Side-chain choices in a minibinder against ADR251Wp

The target was ADR251Wp, a protein from the yeast family Saccharomycetaceae, and the sequence used may represent a single domain of it. The binding site spanned several strands and the loops and helices beside them, where a patch of aromatic and aliphatic side chains was bordered by polar and charged ones.

The target sequence was: MGLLTITKKQKAKDKELRCLVLGLDNSGKTTIVYRLLHPEGDLPPVTPTIGFQIHTLTIEPYNLQLWDIGGQSTLRPFWENYFDSTDLLLWCVDAAAASRVAENHRELYTLLTERDRLGLQCAIVVLLNKVDLLPSPAAVEPLAESIRSTLAAAGSQCHVTIMPCSALSGSGLASLPQHLRRIYSNE

The starting design, a minibinder of 63 residues, was: LPIRDLPDEERKREYARILKRYGIYSQSDGPENFSLRELEEGVELAEKFIAHFEREPAELRAQ

In silico complex, binder last:
Amino acid sequence: MGLLTITKKQKAKDKELRCLVLGLDNSGKTTIVYRLLHPEGDLPPVTPTIGFQIHTLTIEPYNLQLWDIGGQSTLRPFWENYFDSTDLLLWCVDAAAASRVAENHRELYTLLTERDRLGLQCAIVVLLNKVDLLPSPAAVEPLAESIRSTLAAAGSQCHVTIMPCSALSGSGLASLPQHLRRIYSNE
Amino acid sequence: LPIRDLPDEERKREYARILKRYGIYSQSDGPENFSLRELEEGVELAEKFIAHFEREPAELRAQ
């Protein structure tokens, strides 16, 4: 149901994807966006913003319009403004912040239970960021499983992909184009 | 001329200037990399942020 709806929407949109980049404050989501824009080398300095940033990014054959909206609790009411027009949700998680797991899951659950807007038309990629801070790659699996449990509890019908990554090093982010092609390939 | 009466490329430049004044337009790409609709939507969101913070003015001073 959701995948078929995404496919029909994509065919109508001429390979343009509206992408919402969300997550708690300090999840590294703006750093992820900058790494996607600058795959090689040192990242440019992060400049202060008062709420959101807009970027364009080409991941062939798709042109993404990225909306990076602030993750502080006072900014979360603005997350829903673009749900109806969103094709792709990038949900960013600080995998090293064990103390914030409950908050992360609560906000993700709240977002997904906004009925009919997100669950019908959107694919979700969960970015488990900062895995370079974990003792091993396998250490991310309990978090990934708890996120799958949260998605199941929310009744999500979205296509979901979970990707470990490090925005600082770029590790894992190179697989994003393959995931996007898998999600949208039956066009 | 009001912004709505300008040619499309001039309208894009004016919307991008508004976004930069709000501190929201952080991507180094010029306005030529965004559609007119994308820039208009950005201005609309920025205005919602400002209206929200004017009801909570301490948020604006902190940010």

All structures and effects on binding were computed, and none was tested by experiment.

In the starting model, the binder's second helix laid L45, A46 and F49 across a surface formed by target G51, F52, W67, F78 and Y82. The preceding binder loop ran beside the target strand from F52 to T56. Each round made one or more substitutions in the current lead, the best design up to that point, and compared the variant with it.

Round 1 made the substitution I24V in the binder loop, where isoleucine rested against target F52. The change was predicted to be beneficial, and the variant became the current lead. Valine kept the F52 contact, added target Q53 and I54, and formed a backbone-to-backbone hydrogen bond with I54. Both side chains branch at the beta carbon and suit an extended backbone, but valine is one carbon smaller, which probably let the loop settle closer to the strand.

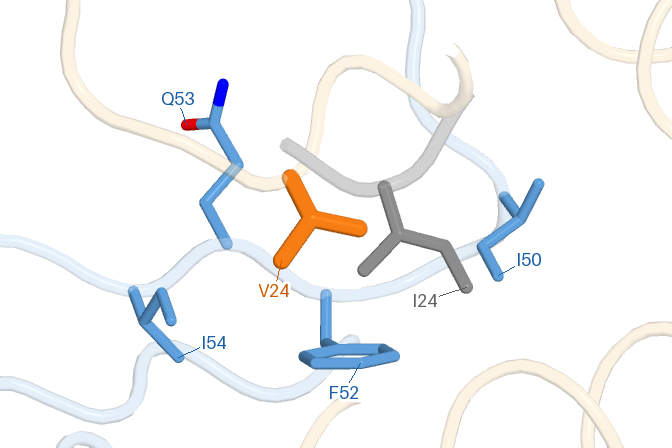
I24V is shown beside target F52, Q53 and I54, with the old side chain in gray, the new one in orange and target residues in blue. These views use one predicted model apiece and draw its polar contacts as dashes; some don't hold up in repeat predictions, and the text doesn't count them.

Round 2 tested L45E in the second helix, replacing a leucine that lay against target F52 and Y82. The variant came out far behind in the prediction and was dropped. It could not be placed reliably on the target, so its contacts were unknown. A likely cause was the cost of taking a carboxylate out of water and setting it among aromatic rings.

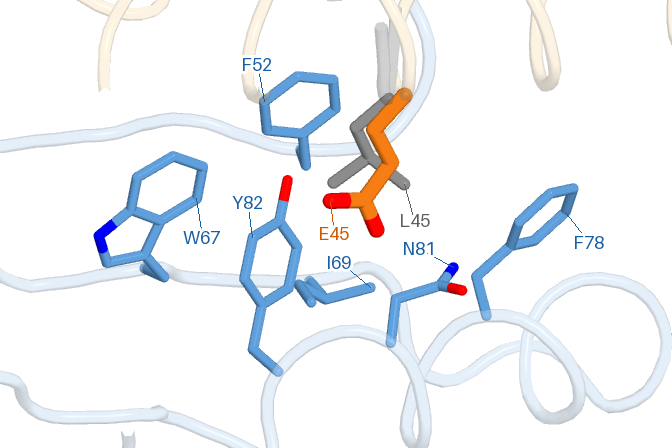
L45E is overlaid on the earlier design's pose, among target F52, W67, F78 and Y82.

Round 3 changed the same leucine, with its contacts to target F52 and Y82, through L45Y. This was predicted to be strongly deleterious, and leucine stayed. Again no dependable binding arrangement emerged. Tyrosine is uncharged but large, rigid and tipped with a hydroxyl, so the two results together suggested a space suited to a moderately sized, wholly nonpolar side chain.

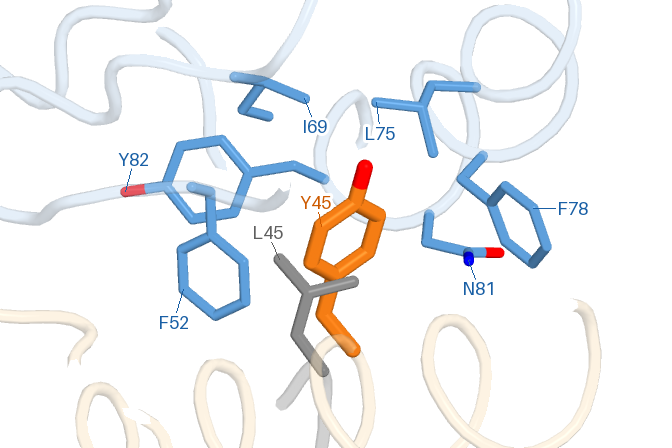
L45Y is shown with target F52, L75, F78 and Y82.

Round 4 introduced D29G, removing a loop aspartate that hydrogen-bonded to target T56. The substitution was predicted to be neutral and was not carried forward. Glycine made no persistent contact with the target. The original bond probably contributed little, as often happens when water can satisfy the same polar groups.

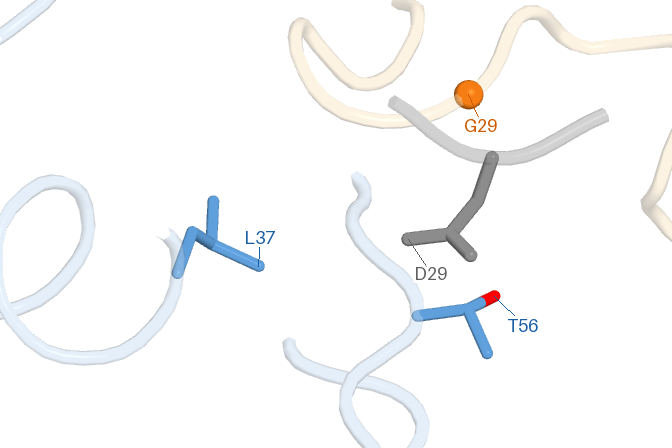
D29G is shown near target L37 and T56.

Round 5 tried V24F at the loop valine that touched target F52, Q53 and I54 and shared a backbone hydrogen bond with I54. The prediction put the variant far behind, so valine was retained. The model gave no trustworthy placement for the binder. Since valine had also outranked isoleucine, the simplest reading was that close approach to the strand left little room for bulk.

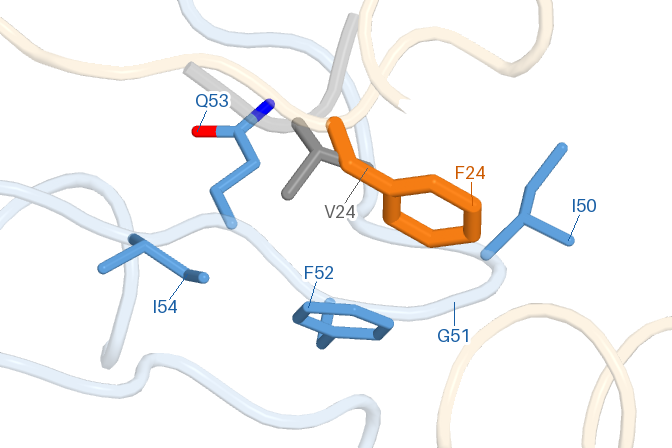
V24F is shown alongside the target segment from I50 to I54.

Round 6 made G23V at the neighboring loop glycine, whose backbone hydrogen-bonded to target Q53. It was predicted to be deleterious and was set aside. The binder's position on the target became uncertain. Glycine can adopt backbone angles that are costly for other residues, and the loop may have depended on that freedom.

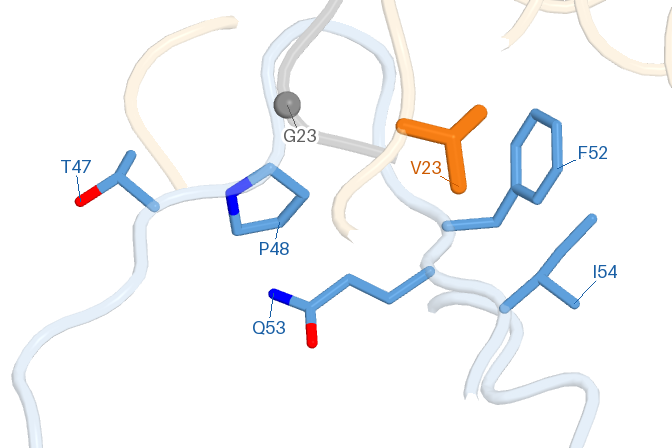
G23V is shown with target T47, P48 and Q53.

Round 7 tested F34Y, adding a hydroxyl to a loop phenylalanine that sat against target I54, H55 and T56. The variant came out far behind in the prediction, leaving the current lead unchanged. No well-defined complex was obtained. The hydroxyl may have crowded the strand or been buried without a partner, but there were no reliable contacts to confirm either idea.

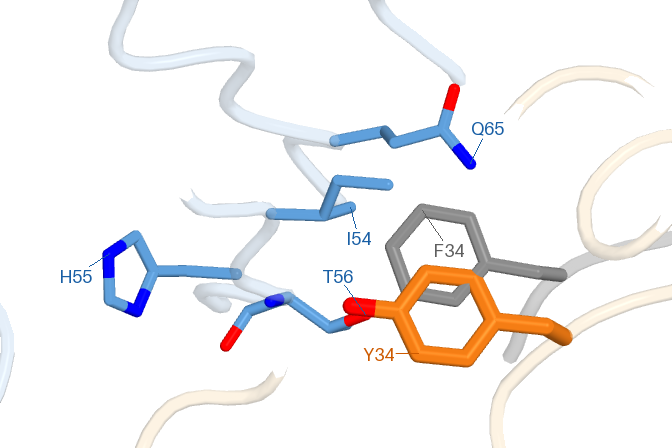
F34Y is shown beside target I54, H55, T56 and Q65.

Round 8 combined F34L+E41I+A46L. Binder F34 had contacted target I54, H55 and T56. In the second helix, E41 had formed a salt bridge with target R18 and met Y82 through packing and a backbone hydrogen bond, while A46 had touched target F52. The combination was predicted to be strongly beneficial and became the current lead.

Binder L34 now touched target Q65, I41 lay against target W67, Y82 and F83, and L46 reached target I50 as well as F52. Binder E38 took up a salt bridge with R18, and binder I50 and F53 both gained contact with target I50, although V24 stopped packing against target Q53 and I54. Broader nonpolar coverage by the helix plausibly explained the gain, but this round alone could not credit any single substitution.

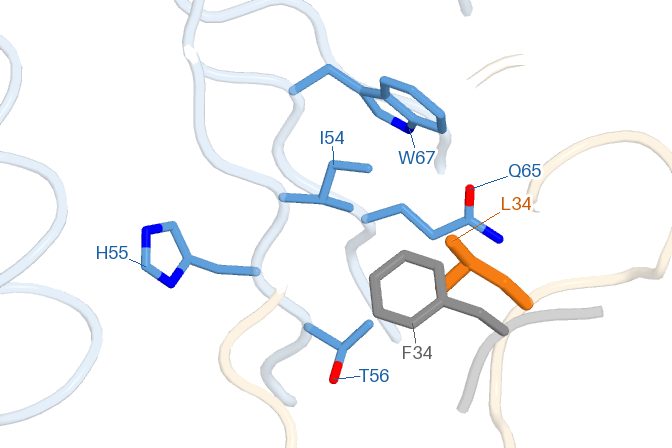
F34L is shown with target I54, T56, Q65 and W67.

Round 9 reversed one of those changes with L46A, shortening the leucine that contacted target I50 and F52. The variant fell far behind in the prediction, and leucine was kept. Alanine reached only F52. Binder I50 lost target I50 and binder L45 lost target Y82, while new contacts from V24 to target I50 and from H52 to target L75 evidently did not compensate. This isolated L46 as an important contributor, probably because its length filled space between helix and target.

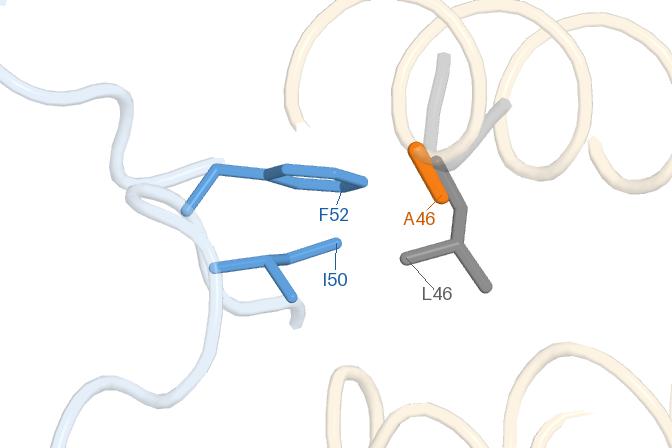
L46A is shown next to target I50 and F52.

Round 10 introduced G42F in the second helix, where glycine only grazed target F52, I54 and W67. The substitution was predicted to be strongly deleterious and was discarded. The variant had no reliable docked position. Sparse contacts do not always mark a cavity, and here the absence of a side chain probably allowed the helix to lie close to the target.

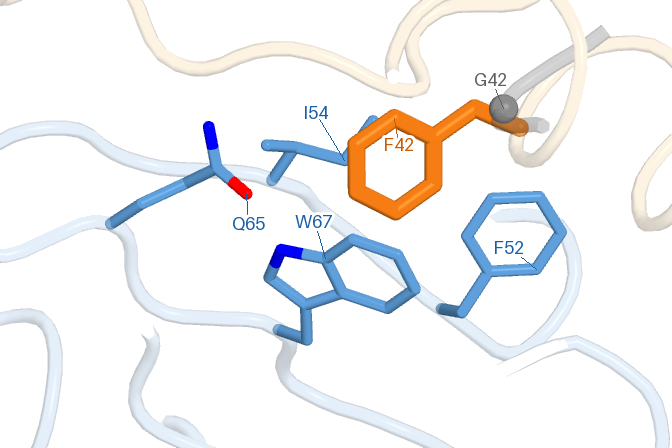
G42F is shown with target F52, I54, Q65 and W67.

Round 11 tested F49L farther along that helix, at a ring touching target I50, G51, F52, L75 and F78. The variant came out far behind in the prediction, so phenylalanine remained. Leucine preserved the contacts with G51, F52 and F78 but lost I50 and L75. It appeared too small to span the patch covered by the broad, flat ring.

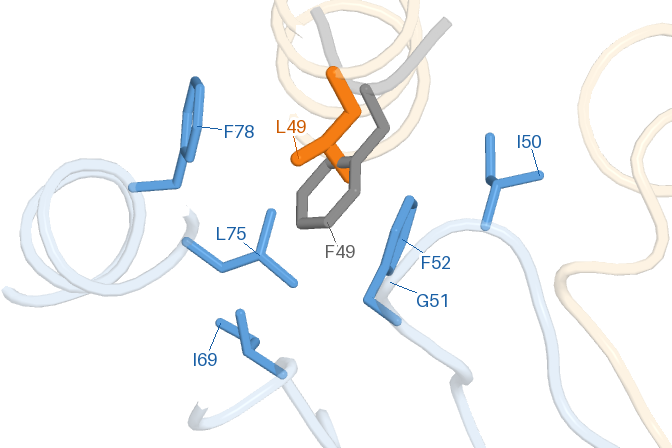
F49L is shown among target I50, G51, F52, L75 and F78.

Round 12 made G23A at the loop glycine, which in the current lead only brushed target T49 and Q53. This was predicted to be strongly deleterious, and glycine was retained. Alanine still lightly touched Q53, while binder V24 gained packing with target I54 and binder Y25 gained packing and a hydrogen bond with target T56. These contacts did not explain the loss. Together with G23V, the result suggested a need for glycine's backbone flexibility.

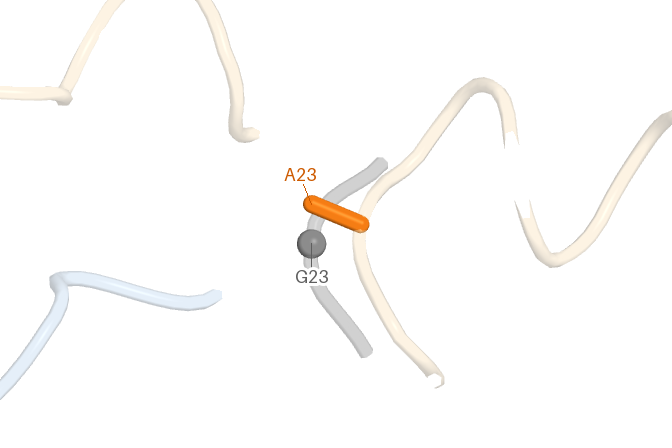
G23A is shown with no target residue close enough to be drawn.

Round 13 combined L46F+F49M+I50F in the second helix. All three original residues touched target I50, with L46 also meeting F52 and F49 also meeting G51, F52, L75 and F78. The prediction placed the variant far behind, and none of its changes was adopted. Binder F46 touched only target F52, M49 kept G51, F52 and F78, and F50 had no lasting contact. All three positions had thus lost target I50 despite remaining hydrophobic, which suggested that shape mattered, although the individual effects could not be separated.

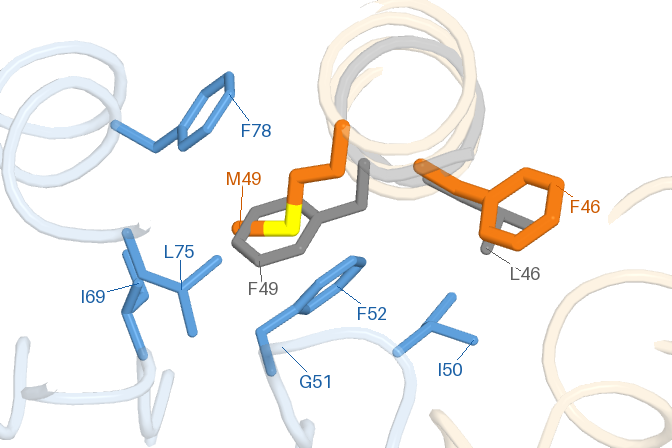
F49M and L46F are shown with target I50, F52, L75 and F78.

Round 14 applied L34F, returning phenylalanine to a loop position where leucine touched target Q65. It was predicted to be beneficial, and the variant became the current lead. The ring contacted target I54 and T56 as well as Q65. Binder V24 regained its packing against I54, and binder Y25 touched target H55 and hydrogen-bonded to T56. Phenylalanine probably seated the loop better along the strand, implying that round 8 had come out ahead in spite of F34L.

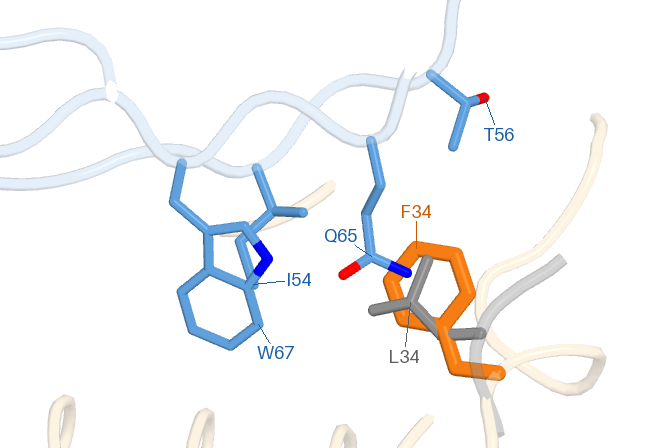
L34F is shown beside target I54, T56, Q65 and W67.

Round 15 tested Q27R at a loop glutamine that lay against target H55 and T56 and hydrogen-bonded to the T56 backbone. The variant came out far behind in the prediction and was not kept. Arginine found no stable partner on the target, and binder Y25 lost its contacts with H55 and T56, though G23 gained a backbone hydrogen bond to target Q53. The longer, charged side chain apparently could not replace the amide in holding this part of the loop in place.

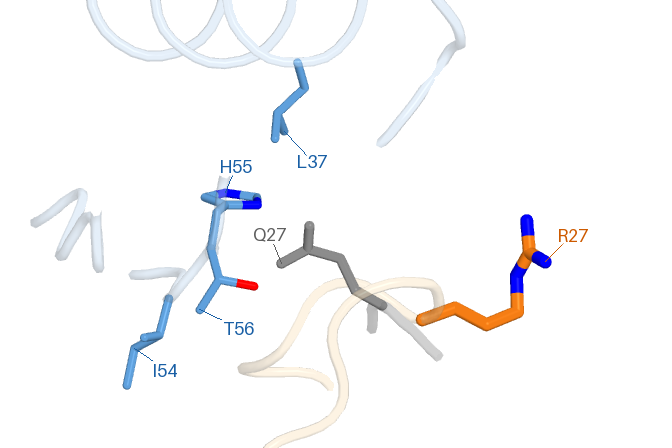
Q27R is shown near target L37, I54, H55 and T56.

Round 16 combined Q27V+F34S+E38L. Binder Q27 had engaged target H55 and T56, and F34 had covered target I54, T56 and Q65. In the second helix, E38 had formed salt bridges with target K11 and R18 and a hydrogen bond with Q65. The set was predicted to be strongly deleterious and was rejected. No convincing bound arrangement remained. Removing polar anchors and aromatic packing together was a plausible cause, but no one substitution could be blamed.

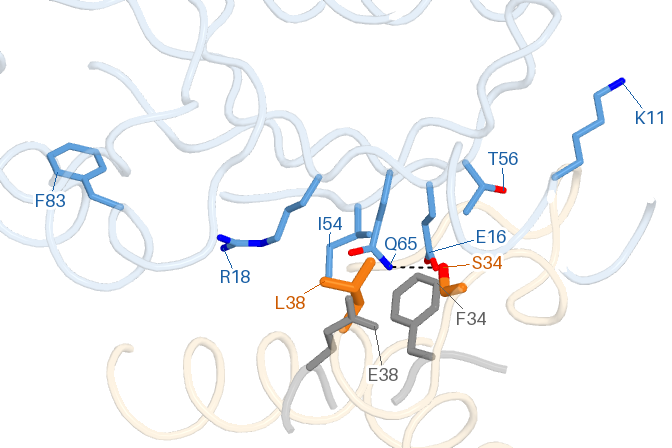
E38L and F34S are shown with target K11, R18, I54, T56 and Q65.

The best design overall was the variant from round 14. It differed from the starting design by I24V+E41I+A46L and came out far ahead of it in the prediction, with a confidently modeled interface.

Its sequence was: LPIRDLPDEERKREYARILKRYGVYSQSDGPENFSLRELEIGVELLEKFIAHFEREPAELRAQ

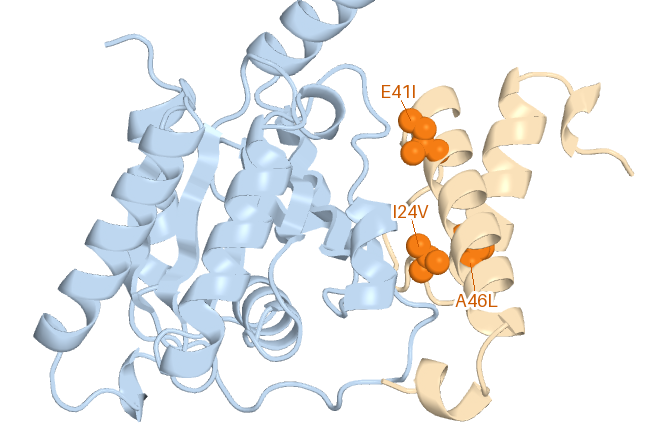
The whole final complex is shown with the target in pale blue, the binder in pale orange and the side chains that differ from the start as orange spheres.

Against this target, the predictions favored a helix with a closely fitted nonpolar face. Binder L45 lay among target F52, W67, F78 and Y82, L46 reached target I50 and F52, and the ring of F49 stretched from target I50 to L75. Binder I41 extended that face over target W67, Y82 and F83, while E38 paired with target K11 and R18, though neither position was tested alone. Along the target strand from F52 to T56, the predictions favored a binder loop with flexible glycine at 23, compact valine at 24, hydrogen-bonding glutamine at 27 and phenylalanine at 34, whereas the aspartate at 29 appeared dispensable. The choices to avoid were alanine or valine at 23, large rings at 24 or 42, arginine at 27, tyrosine at 34 or 45, a negative charge at 45, and smaller side chains at 46 or 49.